Biochemist: The target is ribosome-binding factor A from Myxococcia, a protein that helps the small ribosomal subunit mature.

Its sequence: MPAQRPERVSRQILQEVSTMVECDLADPRLEPVTFTGARMSPDLRVAWIYYSRMPAAGSDGQNSDAEIEECERALARAAGLLKREVGKRLRLRYVPDLRFRYDDSLERADRIAKLLEDDE

The starting 72-residue minibinder: QPRPIHVFPRNDPERSKAYLKRLPPEVRRALEAGAVIVEFNGVRYLRVDRRPGESREEFRRRIAAAFERLAQ

In silico complex, binder last:
């Protein structure tokens, strides 16, 4: 049987994790979480799942470090359950550990835009 | 490599509005006009909001359908 490519496995994991967080988990600390990508480690033992946080209503569109840490802890607490369910739903023989990383790409894009405005 | 996916929270329109303001204007306009999938500058955005009264299983099916479209 052909082995699944890491990119396909990571995409399937992203889909299942996104679905479970949106449909099945009731943790209010996860409500602002949205997922932006996933990648497999080269040895296929870890799936890195990238996420962003939707800012609070009435905020300036920024997340504090404390708010990001809260999301990270909530995801870490859910990681075991999510791994178990991913393994079941995708029928994986070897289920990777799920590790979550905050995706700061929108913040980086803003910094790059400001650098381009300033005369370098 | 494509930046993949922004799956929205359930039933929090104010957070969704605040998040949309952080996206490129072209993407925001399309998502606000009702697009489910937008691709811009190599990044794909997916928005599937739970509908009022929609069951969990109906929502799950719509999310799965959207991801199937992304794989194409």
């Amino acid at each position: 049987m052909p082995a699944q490519r890491p990119e396909r496995v990571s995409r399937q994991i992203l889909q299942e994790v996104s679905t479970m967080v949106e449909c099945d988990l009731a943790d209010p600390r996860l409500e602002p979480v949205t997922f932006t990508g996933a990648r497999m480690s080269p040895d296929l033992r870890v799936a890195w799942i990238y996420y962003s946080r939707m800012p609070a209503a009435g905020s300036d569109g920024q997340n504090s470090d404390a708010e990001i840490e809260e999301c990270e802890r909530a995801l870490a607490r859910a990681a075991g359950l999510l791994k178990r369910e991913v393994g079941k739903r995708l029928r994986l023989r070897y289920v990777p550990d799920l590790r979550f990383r905050y995706d700061d790409s929108l913040e980086r894009a803003d910094r790059i835009a400001k650098l381009l405005e300033d005369d370098e | 490599q494509p930046r993949p996916i922004h799956v929205f929270p359930r039933n929090d329109p104010e957070r969704s509005k605040a998040y949309l303001k952080r996206l490129p204007p072209e993407v925001r306009r399309a998502l606000e006009a009702g697009a489910v999938i937008v691709e811009f500058n190599g990044v794909r955005y997916l928005r599937v909001d739970r509908r009022p009264g929609e069951s969990r299983e109906e929502f799950r099916r719509r999310i799965a359908a959207a991801f199937e479209r992304l794989a194409q």

Where do they meet?

Structural biologist: The binder's first strand runs alongside the target strand bearing Thr34 and Thr36. Its third helix meets the target helix around Gln15 to Asp24, and its first helix reaches target Met54 and Leu106. Every structure and binding outcome here is computed, not measured.

Biochemist: The first trial combines I5L, L23W and F67N. Ile5 touches target Leu14 and pairs with Thr36's backbone, Leu23 meets target Leu106, and Phe67 covers target Gln15 and Ser18. Does the hold weaken?

Structural biologist: Yes, the predicted hold is greatly reduced. No reliable pose emerges, and no single mutation can be blamed.

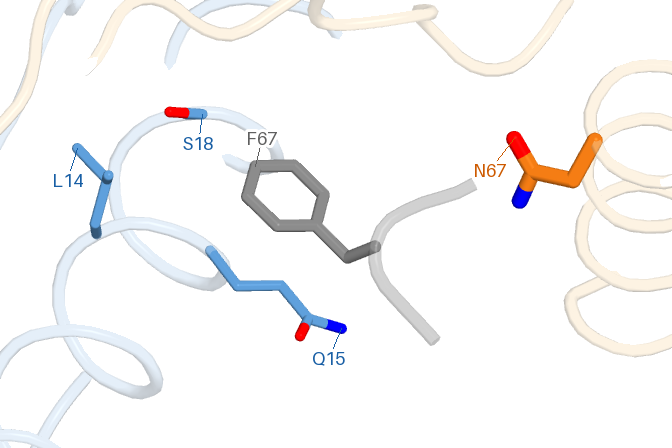
F67N overlaid on the earlier pose, with the old side chain gray, the new orange, and target Leu14, Gln15 and Ser18 blue. These views use one predicted model apiece and draw its polar contacts as dashes; the text goes by what most predictions agree on, which may be fewer bonds.

Biochemist: Next come P4A, I5M and R15W. Pro4, like Ile5, contacts target Thr36; Arg15, in the first helix, touches target Pro32 and Met54's backbone. Should this bind worse?

Structural biologist: Yes, it is predicted to be far worse. Its placement is uncertain, so contacts offer no explanation.

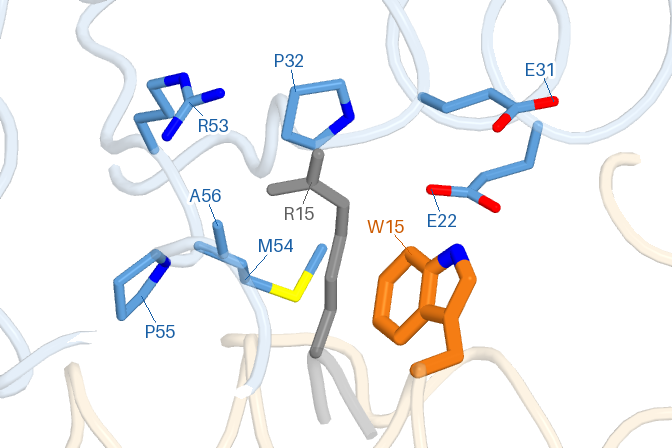
R15W overlaid on the earlier pose, near target Pro32, Arg53 and Met54.

Biochemist: Any benefit from P9I? Pro9, in the first strand, rests on target Met54.

Structural biologist: Yes, a predicted benefit, making this our reference, the design to build on. Ile9 lies against target Ser18 and Glu22, and binder Val7 gains a backbone hydrogen bond with target Phe35. Isoleucine favors strands, so it probably permits better pairing than proline.

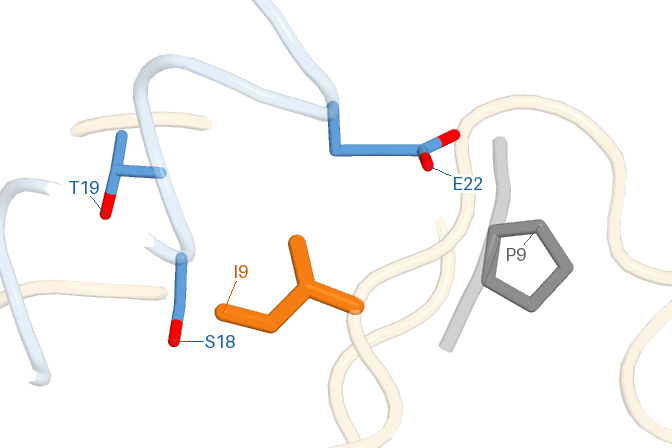
P9I near target Ser18, Thr19 and Glu22, with the old binder overlaid on the new pose.

Biochemist: Take Q1D, I5H and F8R. Gln1 has no stable contact, Ile5 pairs with target Thr36, and Phe8 touches target Thr34. Up, down or flat?

Structural biologist: Sharply down, in the prediction. The binder shifts, with His5 and Arg8 only grazing the target. Lost strand pairing may contribute.

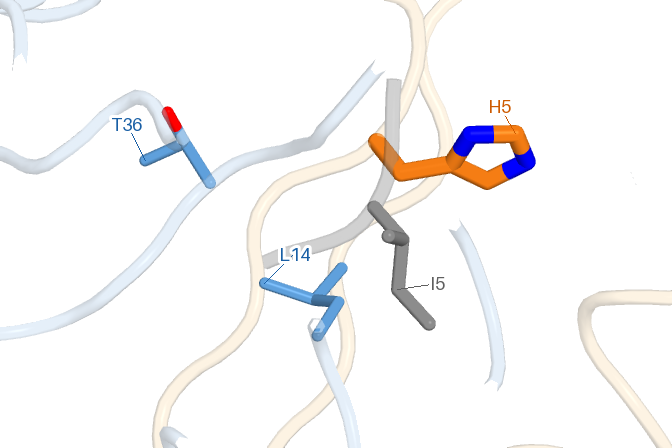
I5H near target Leu14 and Thr36.

Biochemist: Does R10Y hurt? Arg10 forms a salt bridge with target Glu22 and a hydrogen bond to Val33's backbone.

Structural biologist: No, predicted binding is essentially unchanged, and the reference stays. Tyr10 merely brushes the target, suggesting those bonds bring little net gain.

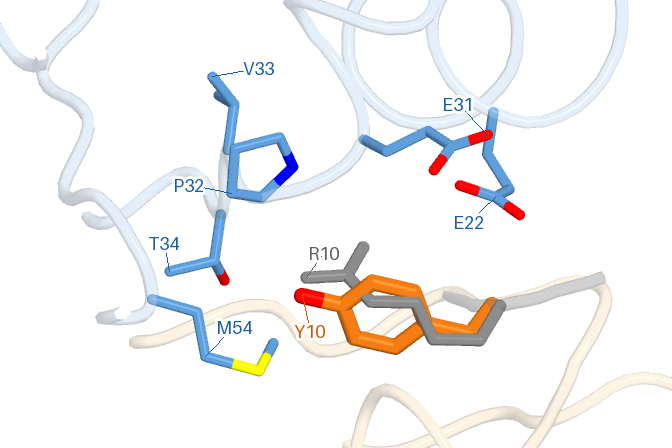
R10Y near target Glu22, Val33 and Thr34.

Biochemist: Better or worse after Y19W, R56I and F67I? Tyr19 touches target Thr34, Met54 and Leu106; Arg56 bonds to target Cys23 and Asp24; Phe67 meets target Gln15. First, though, consider a separate trial: F67V alone, in the third helix.

Structural biologist: F67V is expected to bind far worse, with no dependable pose. Valine may be too short to cover the target helix, and it suits helices poorly.

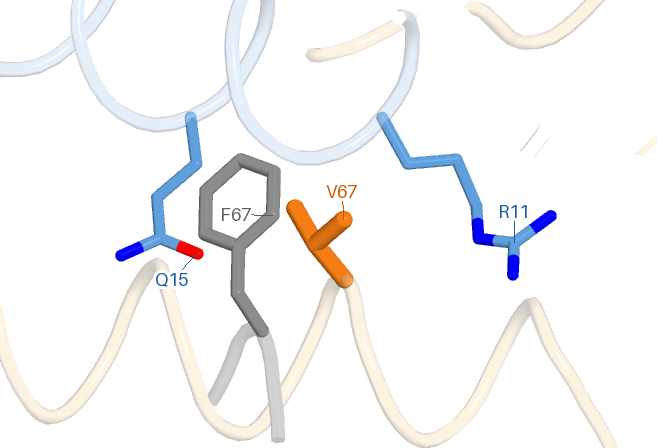
F67V near target Arg11 and Gln15.

Biochemist: And does the combination of Y19W, R56I and F67I loosen the reference's hold?

Structural biologist: Yes, the modelled hold is reduced. Trp19 spreads over target Pro32 to Thr34 but leaves Leu106, Ile56 keeps only target Cys23, and Ile67 touches target Arg11 and Gln15. Their effects cannot be separated.

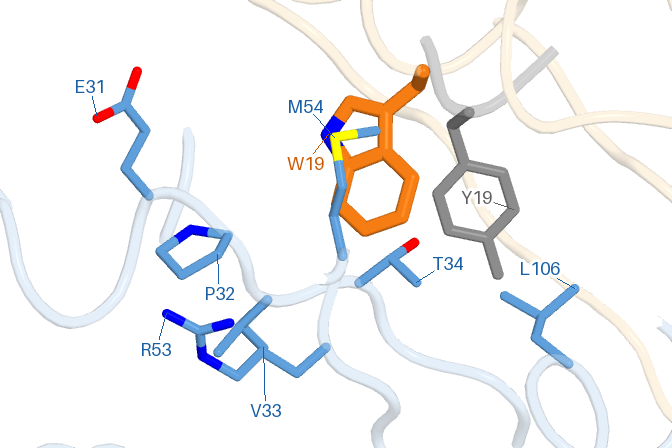
Y19W near target Pro32, Thr34, Met54 and Leu106.

Biochemist: Now P4K, R10Y and N11S. Loop residue Pro4 grazes target Thr36, while Arg10 and Asn11 both bond to target Glu22. Should this bind worse than the reference?

Structural biologist: No, it is predicted to bind better, and all three carry forward. Lys4 forms a salt bridge with target Asp103, Tyr10 hydrogen-bonds to target Thr34, and Ser11 to target Glu22. Since R10Y alone is neutral, the gain probably needs at least one of its companions.

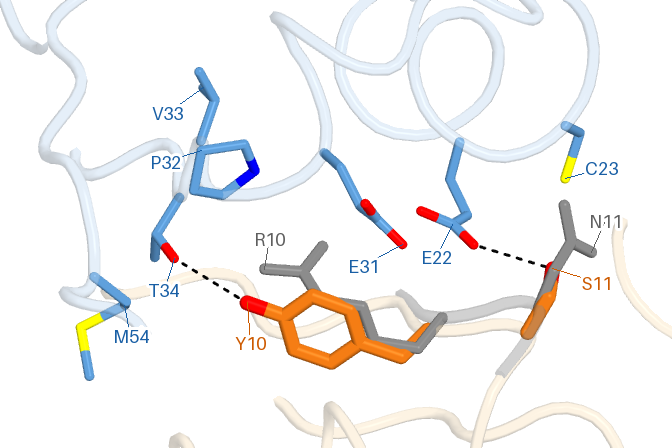
R10Y and N11S near target Glu22 and Thr34.

Biochemist: Any benefit from I9M, R60D and I63F? Ile9 meets target Ser18 and Glu22. In the third helix, Arg60 touches target Thr19 and pairs with Asp24, while Ile63 skims target Thr19 and Cys23.

Structural biologist: None; they are a large predicted liability. Met9 and Phe63 both contact the target helix, but the pose moves and Ser11 loses target Glu22. Asp60 forfeits the salt bridge and may repel target Asp24.

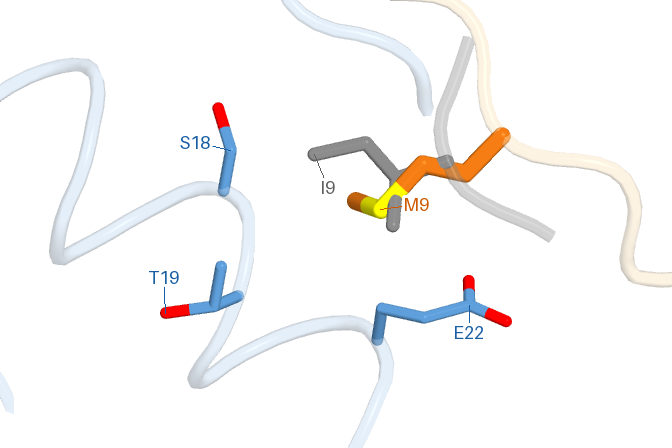
I9M near target Ser18, Thr19 and Glu22.

Biochemist: I5P changes the residue whose backbone pairs with target Thr36. Up, down or flat?

Structural biologist: Predicted binding goes down. That pairing disappears, the binder shifts, and its bonds to target Phe35 and Asp103 break. Proline lacks an amide hydrogen, which likely disrupts the strand edge.

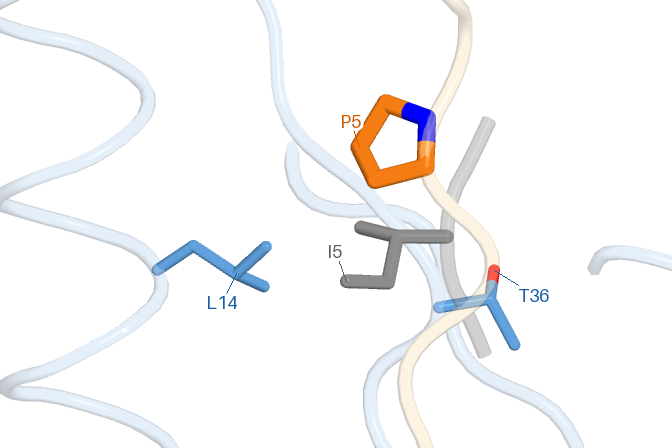
I5P near target Leu14 and Thr36.

Biochemist: Do K4Y, Y10Q and S11R hurt? The old residues bond to target Asp103, Thr34 and Glu22, respectively.

Structural biologist: Yes, they hurt predicted binding. In a shifted pose, Gln10 and Arg11 reach the backbones of target Glu31 and Leu25, but Tyr4 finds no lasting partner. Losing the salt bridge and Ile5's pairing may outweigh the new bonds.

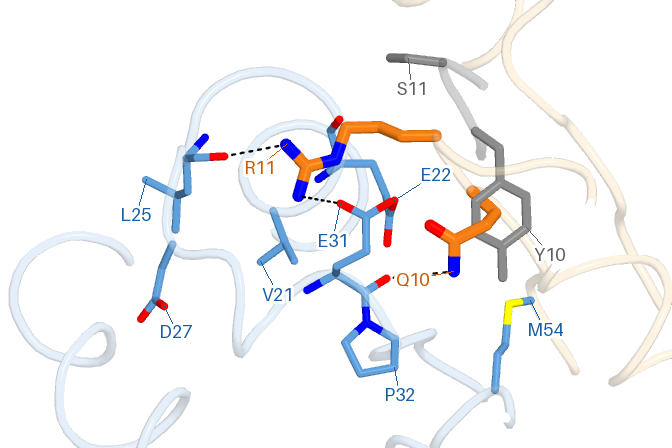
S11R and Y10Q near target Glu22, Leu25, Glu31 and Met54.

Biochemist: Better or worse after H6L, R22V and F67M? His6 touches target Thr36 and Leu106, Arg22 target Met54, and Phe67 target Leu14 and Gln15.

Structural biologist: Much worse, by the prediction. Each replacement keeps those partners, so local contacts don't explain it, though Ile5 loses its pairing and Ile9 leaves target Ser18.

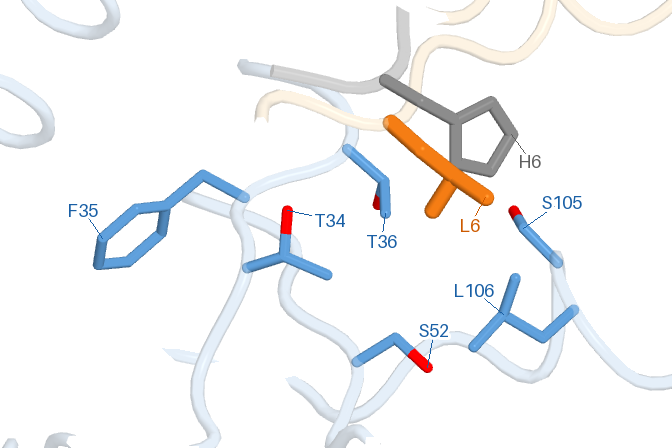
H6L near target Thr36 and Leu106.

Biochemist: Does R56A reduce the hold? Arg56, in the third helix, has a salt bridge with target Asp24.

Structural biologist: No, the computed hold is about the same, and the reference keeps arginine. Ala56 makes no stable contact, so that bridge seems dispensable.

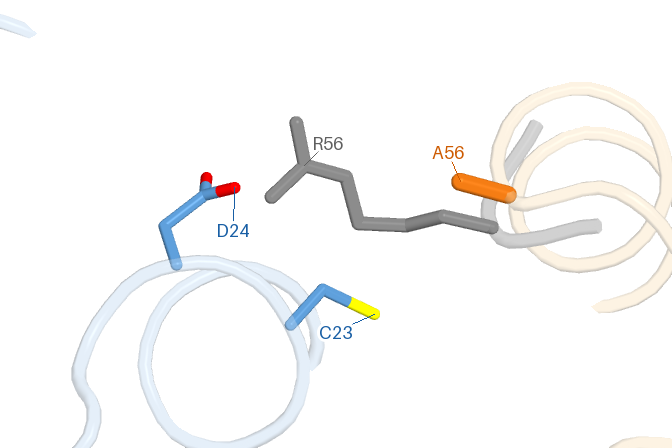
R56A near target Cys23 and Asp24.

Biochemist: Consider Y10L, Y19V and Q72I. Tyr10 bonds to target Thr34, Tyr19 rests on target Met54, and terminal Gln72 has no regular partner. Should binding suffer?

Structural biologist: Yes, it is expected to be worse than the reference. Leu10 and Val19 scarcely reach the target, and Ile72 stays free. The smaller side chains may leave the target surface less covered.

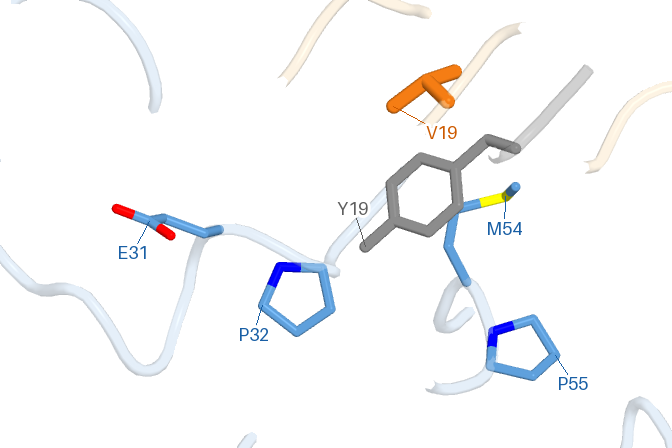
Y19V near target Pro32 and Met54.

Biochemist: Any benefit from P2E, F8I and A71Q? Pro2 has no lasting contact, Phe8 touches target Thr34, and Ala71 grazes target Arg11.

Structural biologist: Yes, a predicted benefit, and this becomes the reference. Glu2 lies against target Arg39, Ile8 loses contact, and Gln71 skims target Arg8 and Arg11. Binder Ile5 and Val7 gain packing against target Leu14. That packing or charge attraction at Glu2 could help, but no mutation is isolated.

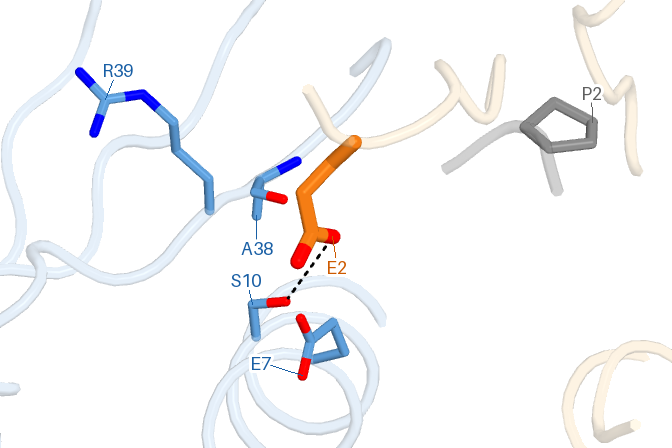
P2E near target Ala38 and Arg39, with the old binder overlaid on the new pose.

Biochemist: Up, down or flat for K4Y, I9H and Y19E? Lys4 bonds to target Asp103 and Ser105, Ile9 meets target Ser18 and Glu22, and Tyr19 covers target Thr34 and Leu106.

Structural biologist: Far down, as computed. His9 adds a hydrogen bond to target Ser18, but Tyr4 and Glu19 make only glancing contact. Lost charge pairing and aromatic packing are plausible causes.

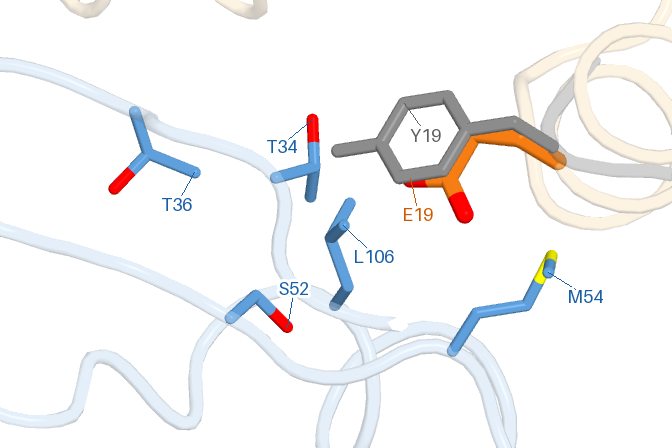
Y19E near target Thr34, Met54 and Leu106.

Biochemist: Does I9Y alone hurt, at that same spot against target Ser18 and Glu22?

Structural biologist: Yes, predicted binding suffers greatly. Tyr9 keeps both partners and hydrogen-bonds to target Ser18, but binder Tyr10 and Ser11 lose their bonds to the target. The bulky ring probably displaces its neighbors.

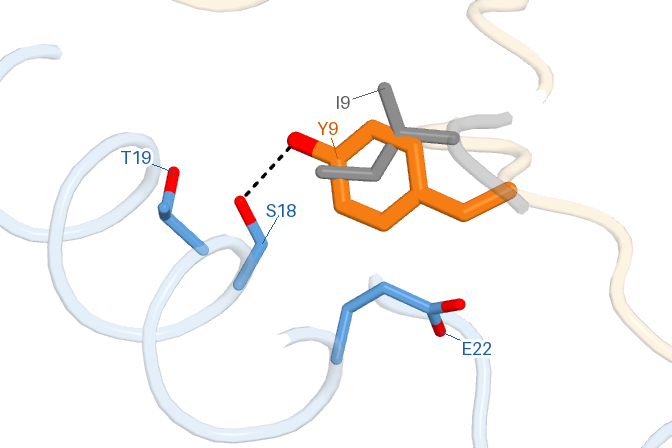
I9Y near target Ser18, Thr19 and Glu22.

Biochemist: Better or worse after L23Y, R56I and I63P? Leu23 touches target Leu106, Arg56 engages target Cys23 and Asp24, and Ile63 brushes target Thr19 and Cys23.

Structural biologist: Far worse, as modelled. Tyr23 retains target Leu106 and Ile56 target Cys23, but binder Glu2, Ile5 and Val7 lose packing contacts. Pro63 may distort the third helix, though it isn't tested alone.

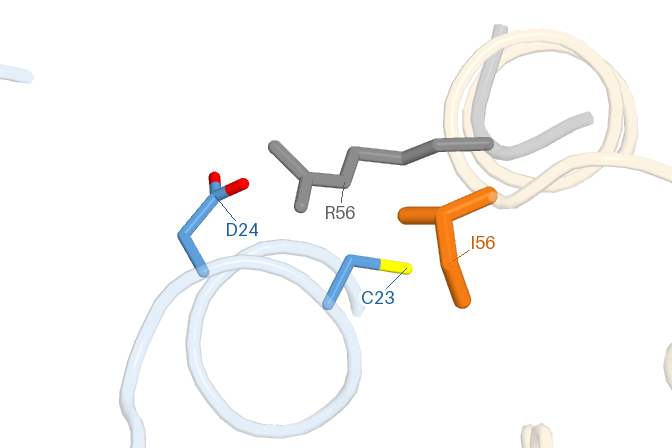
R56I near target Cys23 and Asp24.

Biochemist: Which design is best overall?

Structural biologist: The one carrying P2E, P4K, F8I, P9I, R10Y, N11S and A71Q. It has a confidently modelled interface and is predicted to bind far better than the start.

Its sequence: QERKIHVIIYSDPERSKAYLKRLPPEVRRALEAGAVIVEFNGVRYLRVDRRPGESREEFRRRIAAAFERLQQ

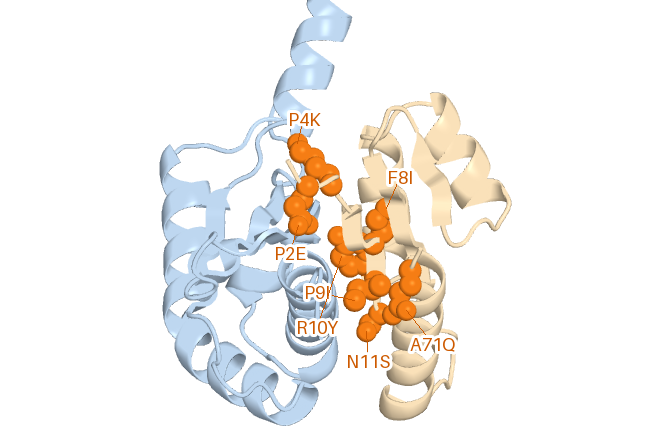
The final complex, with the target pale blue, the binder pale orange, and side chains that differ from the start as orange spheres.

Biochemist: So what does this target want from a binder?

Structural biologist: The predictions favor a strand whose Ile5 and Val7 pair with the backbone of target Thr36 and Phe35 while covering target Leu14. They favor a compact, branched hydrophobic residue at binder position 9 and phenylalanine at 67, both facing the target helix.

With support only from combined mutations, they also favor Glu2 by target Arg39, Lys4 by target Asp103, hydroxyls at binder positions 10 and 11 for target Thr34 and Glu22, and Tyr19 by target Leu106. The salt bridges from binder Arg10 and Arg56 each appear optional. Avoid proline at binder positions 5 and 9, a large ring at 9 and valine at 67, and be wary of acid facing target Asp24 or proline within the third helix.